Scientist: The target is a bacterial lipocalin-like domain-containing protein, and the site mixes greasy side chains, exposed backbone, a glutamate and several arginines. How does a nanobody cover such a surface without leaving polar groups stranded?

The target sequence is: MDPLLQHWIHSHEEDTDTEMVFRPASFNFPPARGRKGFELSPDGALIDYGIGPADRRQQTSGKWKRTGDDLTLDAGARRVLKIVSVSNDRLVAKK

The starting nanobody is: QVQLQESGGGLVQAGGSLRLSCAASGNTFKNYEYGWYRQAPGKEREFVAAIFLLGLIAYADSVKGRFTISRDNAKNTVYLQMNSLKPEDTAVYYCASGFFEYWGQGTQVTVSS

Predicted starting complex, target first:
Amino acid sequence: MDPLLQHWIHSHEEDTDTEMVFRPASFNFPPARGRKGFELSPDGALIDYGIGPADRRQQTSGKWKRTGDDLTLDAGARRVLKIVSVSNDRLVAKK
Amino acid sequence: QVQLQESGGGLVQAGGSLRLSCAASGNTFKNYEYGWYRQAPGKEREFVAAIFLLGLIAYADSVKGRFTISRDNAKNTVYLQMNSLKPEDTAVYYCASGFFEYWGQGTQVTVSS
Repeated sequence: MDPLLQHWIHSHEEDTDTEMVFRPASFNFPPARGRKGFELSPDGALIDYGIGPADRRQQTSGKWKRTGDDLTLDAGARRVLKIVSVSNDRLVAKK
Repeated sequence: QVQLQESGGGLVQAGGSLRLSCAASGNTFKNYEYGWYRQAPGKEREFVAAIFLLGLIAYADSVKGRFTISRDNAKNTVYLQMNSLKPEDTAVYYCASGFFEYWGQGTQVTVSS
């Protein structure tokens, strides 16, 4: 089972100067006005979750793939996250 | 705005079953993920189950095989079928959506031995 195939939520409280931390929905998040994230499905489908005007939740459909440590997220705008580590309960990527 | 209302809680004997419902108001039901969380007295709120936009489903290890989350888009409702209930399942159960921005008021589940 690929641990990447989850709904990932940015746990900005756990970030370091150089790394971003993401947690699954099962993580006990502190309250926040909204959180960014993304959902990765086995068929390559992606939902990217952002925060829009007036703190409204935004979502954009797209596609994802992994090549080595590069996680490519393409939902209108393409971005690449460099994976440092991934487990069932934690995803770490370089800023 | 999304408003969430839980129902279906109550008192049940150990080994019994309950089905919780979470009714969502508004036209955007299908555009949200939904989760169930629970909080027992003196404990932190914990994750129970979630159903996501792309069809992924997640369960806490403590409820796998006993609980089933589902959604009915025609009724704008999310369900939690709870089977083989144990006293440690006693808690207030909350429905949540929008990355924890929207919460119901909770429904009490009490499992007696």

Colleague: Everything said here about structures and binding is computed, not measured. Numbering runs sequentially along each chain, with no antibody scheme. Each mutant is built on and compared with the reference, the best design so far.

Scientist: What does L56N/F99Y do?

Colleague: Predicted binding is stronger, so this becomes the reference. In CDR2, N56 keeps leucine's packing against target Q6 and E39, adding hydrogen bonds to E39 and the L40 backbone. In CDR3, Y99 keeps phenylalanine's contacts with target H7, I9 and Y49, hydrogen-bonds to H7, and reaches R35, K36, G37 and R57. Both add polar bonds without losing packing, but their contributions cannot be separated.

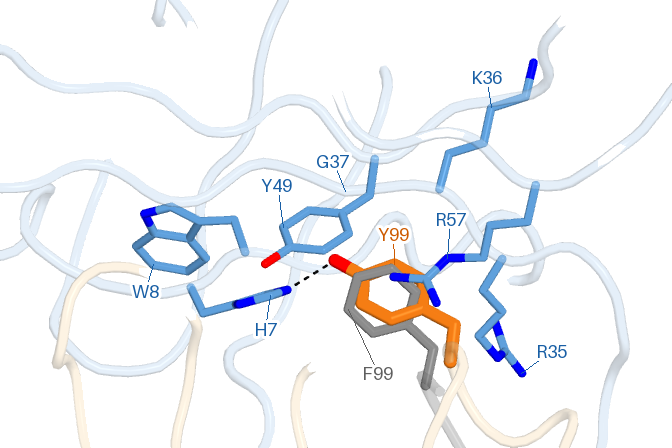
F99Y beside target H7, R35 and Y49, with the old side chain gray, the new one orange and target residues blue. Only one of the repeated predictions is pictured each time, with dashes for its possible hydrogen bonds; the text goes by what most predictions agree on, which may be fewer bonds.

Scientist: And F52G, in CDR2?

Colleague: The modelled interaction gets stronger, and G52 is kept. Phenylalanine rests against target H7, A25 and E39, whereas glycine hardly makes contact. Binder E33 trades its salt bridge with target R57 for packing on H7 and Y49, and binder F47 gains a backbone hydrogen bond to target N28. Removing the ring may let its neighbours settle closer.

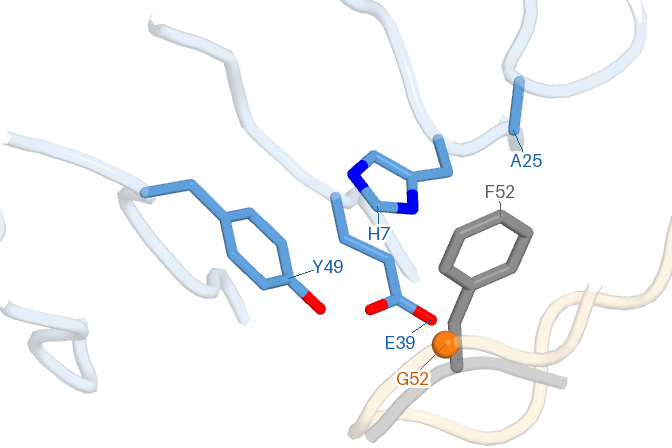
F52G with target H7, A25, E39 and Y49.

Scientist: What about N56L/E101W?

Colleague: That pair is predicted to be very damaging, leaving no reliable pose. Leucine cannot make N56's side-chain hydrogen bonds, and tryptophan cannot replace the salt bridge from CDR3's E101 to target R33. Either loss could matter.

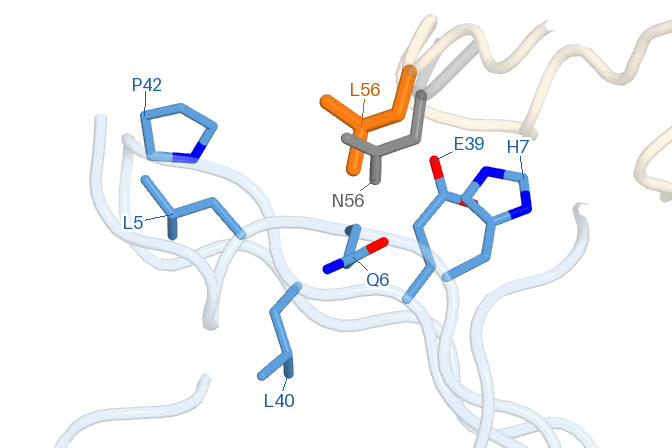
N56L with target Q6, E39 and L40.

Scientist: How does G98D fare in CDR3?

Colleague: Predicted binding is weaker, so glycine stays. It only grazes target R57, while aspartate packs against that arginine without forming a salt bridge. The added contact does not explain the decline.

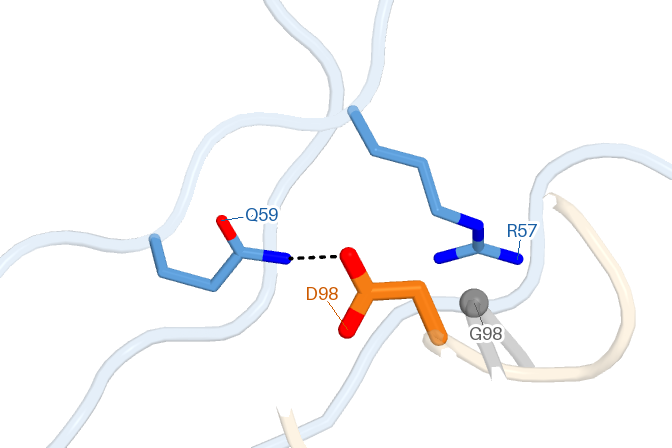
G98D with target R57 and Q59.

Scientist: And L54N, in CDR2?

Colleague: It is predicted to destabilize the complex severely, with no dependable pose. L54 makes a backbone hydrogen bond to target E39 and lies across E39, L40, S41, A45, L46 and I47. Asparagine is probably too polar for this partly greasy patch.

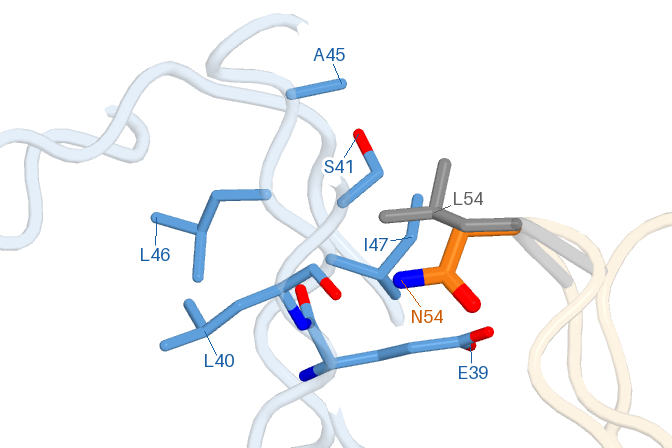
L54N overlaid on the reference pose, with target E39, A45, L46 and I47.

Scientist: What happens next door with L53K?

Colleague: The modelled interaction gets much weaker, and placement becomes uncertain. L53 packs against target I47, Y49 and Q59 and makes backbone hydrogen bonds with E39 and Y49. Lysine plausibly brings a charge where a compact hydrophobic group fits.

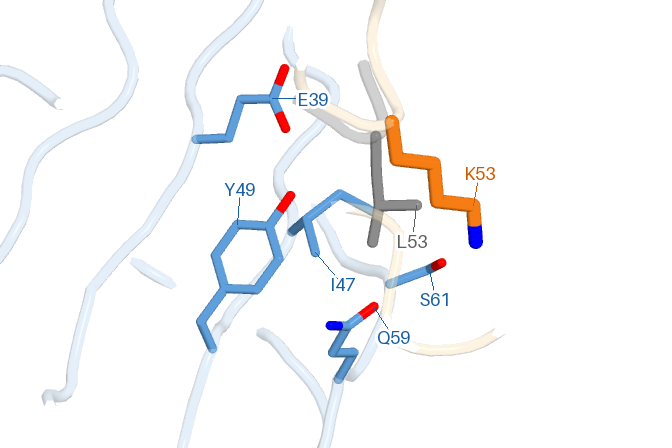
L53K with target E39, I47, Y49 and Q59.

Scientist: What of A58S/Y99W?

Colleague: Predicted binding is far weaker, without a trustworthy pose. CDR2's A58 touches target S26, and Y99 bonds to target H7. Serine adds polarity while tryptophan adds bulk and loses the hydroxyl; this pair alone cannot assign blame.

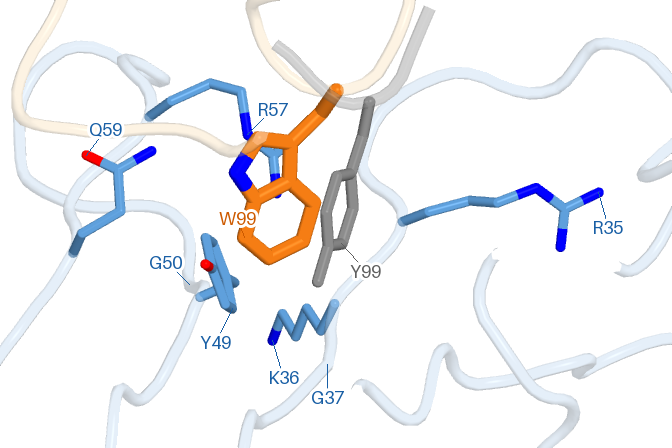
Y99W overlaid on the reference pose, with target R35, K36, G37 and Y49.

Scientist: And E33N/L54Y?

Colleague: Together they are predicted to be highly damaging, and no clear pose emerges. CDR1's E33, which lies against target H7 and Y49, becomes shorter and neutral, while L54 gives way to a large ring. Lost reach or crowding could be responsible.

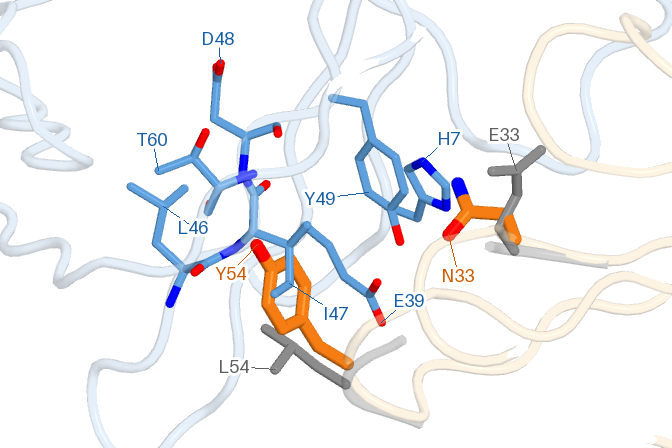
L54Y and E33N overlaid on the reference pose, with target H7, E39, I47 and Y49.

Scientist: What does N56G give?

Colleague: Much weaker predicted binding, with no settled pose. Glycine removes the side chain that packs on target Q6 and bonds around E39 and L40, and it may also loosen the loop.

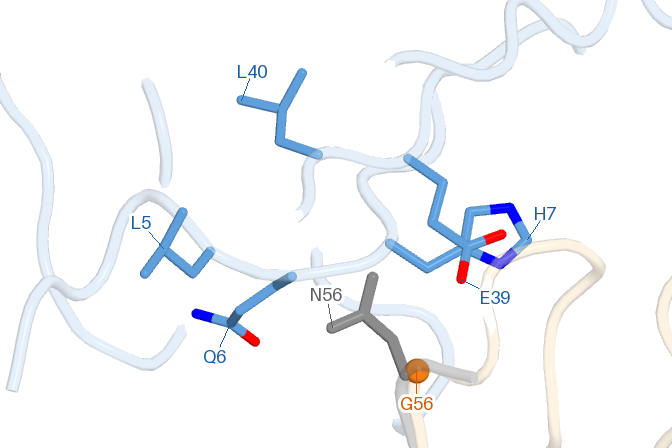
N56G overlaid on the reference pose, with target Q6, E39 and L40.

Scientist: And Y99W by itself?

Colleague: It is predicted to destabilize the complex greatly, so the earlier A58S is not needed to lose the pose. Tyrosine fits among target H7, I9, G37 and Y49, where the starting phenylalanine also sits. I infer that a double ring is the wrong shape.

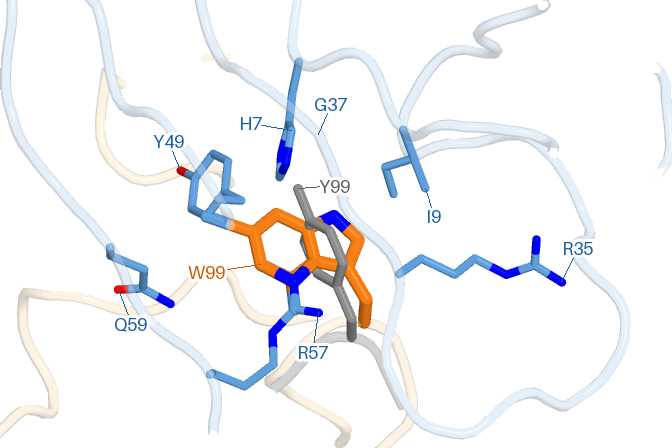
Y99W with target H7, I9, R35 and Y49.

Scientist: How about Y32N, in CDR1?

Colleague: This is predicted to be advantageous and joins the reference. Both side chains merely brush target Q59, so local contacts explain little. Binder E101 gains a salt bridge to target R57, suggesting an indirect benefit.

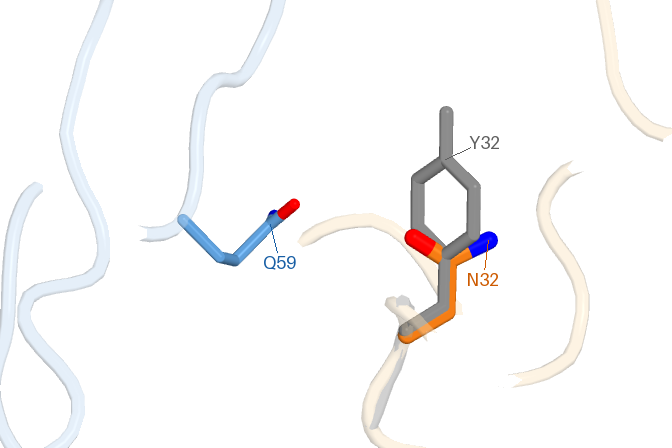
Y32N with target Q59.

Scientist: What about E33A?

Colleague: The modelled interaction gets far weaker, with no convincing pose. Alanine lacks glutamate's reach toward target H7 and Y49, and this reference may depend on that packing.

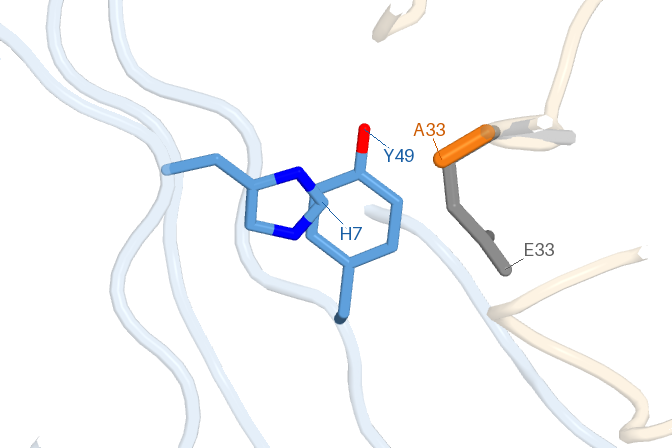
E33A overlaid on the reference pose, with target H7 and Y49.

Scientist: And T28N/G98D?

Colleague: Predicted binding is much weaker, and the pose is unresolved. CDR1's T28 has no lasting target contact, and G98 only skims target R57, so the contacts do not account for so large a drop.

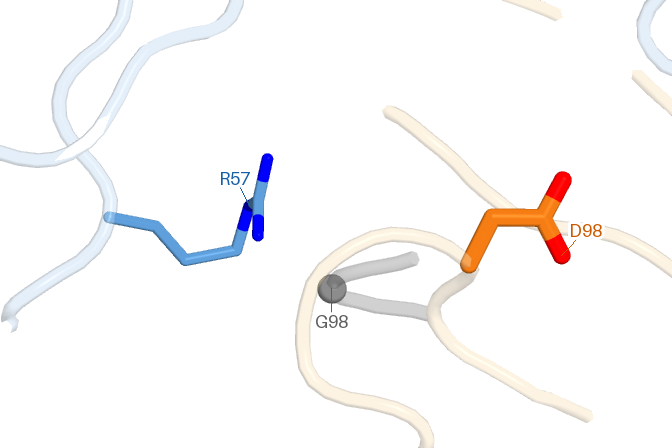
G98D overlaid on the reference pose, with target R57.

Scientist: What does T28N/A58N/F100G do?

Colleague: The trio is predicted to stabilize the complex and becomes the reference. Binder N28 lightly touches target R56, position 58 shifts from target S26 to A25, and CDR3's G100 gives up phenylalanine's packing on target F29 and R35. Binder F29 now packs on target R57, and binder E101 on target R33. Binder F47 loses its bond to target N28, and Y99 its contact with R57. The loops seem to resettle, but no single mutation can be credited.

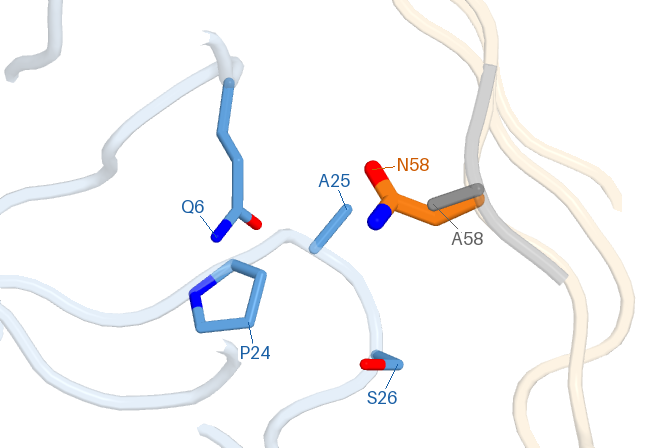
A58N with target P24, A25 and S26.

Scientist: How does Y99W behave in this background?

Colleague: It is again predicted to be severely damaging, with no reliable pose. Tyrosine still bonds to target H7 and packs from I9 to Y49, and that space apparently still cannot take tryptophan.

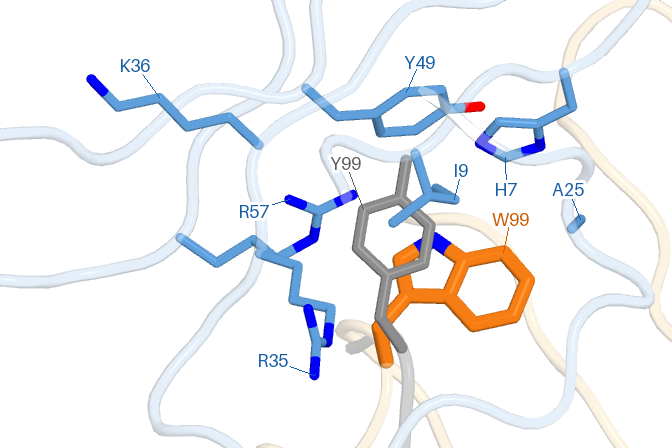
Y99W with target H7, I9, K36 and Y49.

Scientist: And G98D here?

Colleague: Predicted binding is essentially unchanged, so the reference stands. Glycine now makes a backbone hydrogen bond to target R57; aspartate keeps it and adds packing and a salt bridge. The cost of stripping water from the charges may cancel that gain.

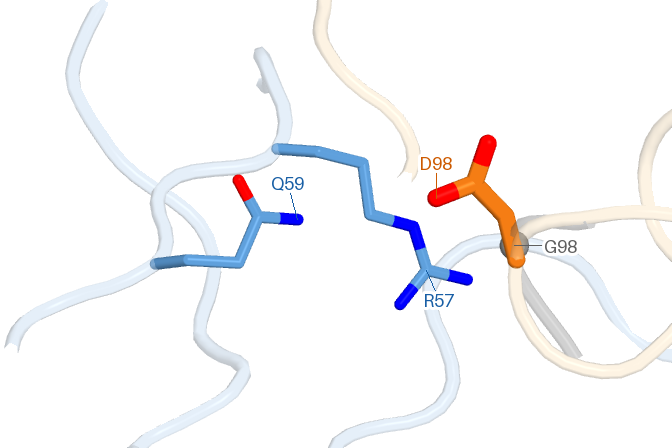
G98D with target R57 and Q59.

Scientist: What about E33A/G98D/Y102F?

Colleague: The combination is predicted to be tolerated, without gain, and is not kept. Binder A33 retains target Y49 but loses H7, while D98 forms its salt bridge to target R57. CDR3's F102 loses tyrosine's faint contact with R57, and binder F29 leaves that arginine too. The need for E33 evidently depends on context, though which difference compensates is unclear.

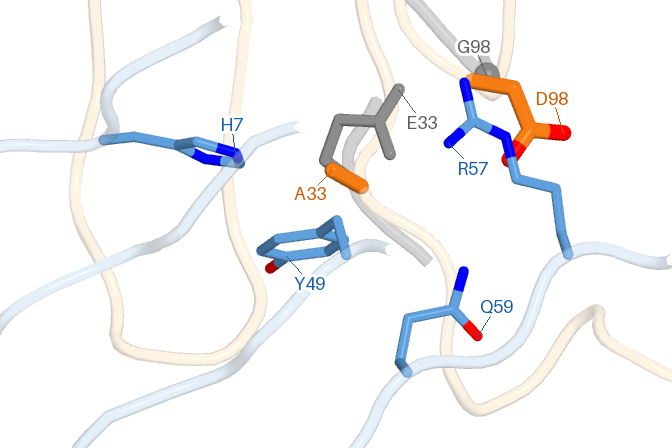
E33A and G98D with target H7, Y49 and R57.

Scientist: And G52N?

Colleague: Predicted binding is far weaker, and no firm pose remains. Glycine sits just within reach of target H7, E39 and Y49. Asparagine may crowd them or bury an unpaired amide; size alone is an incomplete explanation, since the start accommodates phenylalanine.

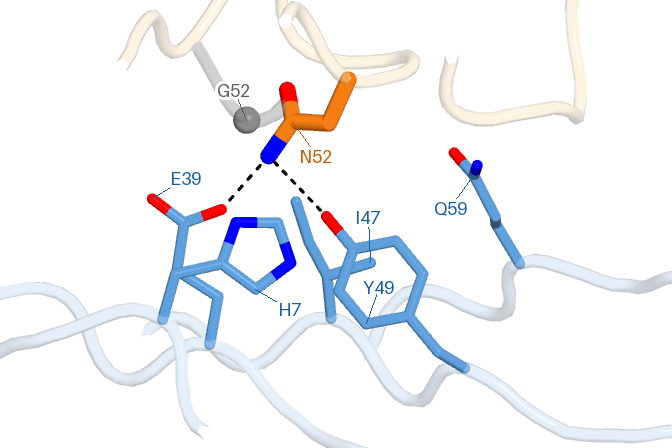
G52N with target H7, E39 and Y49.

Scientist: Which design is best overall?

Colleague: The one carrying T28N/Y32N/F52G/L56N/A58N/F99Y/F100G. Its predicted binding is far stronger than the start's, and its interface is modelled with confidence.

Its sequence is: QVQLQESGGGLVQAGGSLRLSCAASGNNFKNNEYGWYRQAPGKEREFVAAIGLLGNINYADSVKGRFTISRDNAKNTVYLQMNSLKPEDTAVYYCASGYGEYWGQGTQVTVSS

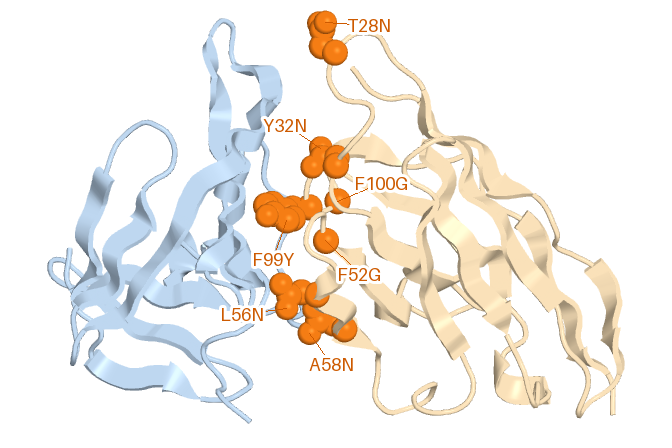
The final complex, with the target pale blue, the binder pale orange and side chains that differ from the start as orange spheres.

Scientist: So what does this target want from a binder?

Colleague: The predictions favor a CDR2 that hydrogen-bonds to target E39 through the backbone of positions 53 to 56. They favor leucines at binder 53 and 54 over target I47 and its neighbours, asparagine at 56 beside E39 and L40, and glycine at 52. In CDR3, they favor tyrosine at 99 against target H7 and Y49, and glutamate at 101 near target R33 and R57. In CDR1, asparagine suits 32, bonding to target Q59 in the final model, and glutamate is the safer choice at 33.

They argue against lysine at binder 53, asparagine at 52 or 54, glycine at 56 and tryptophan at 99. Aspartate at 98 is neutral at best, even with a salt bridge, so an extra contact is no guarantee of stronger predicted binding.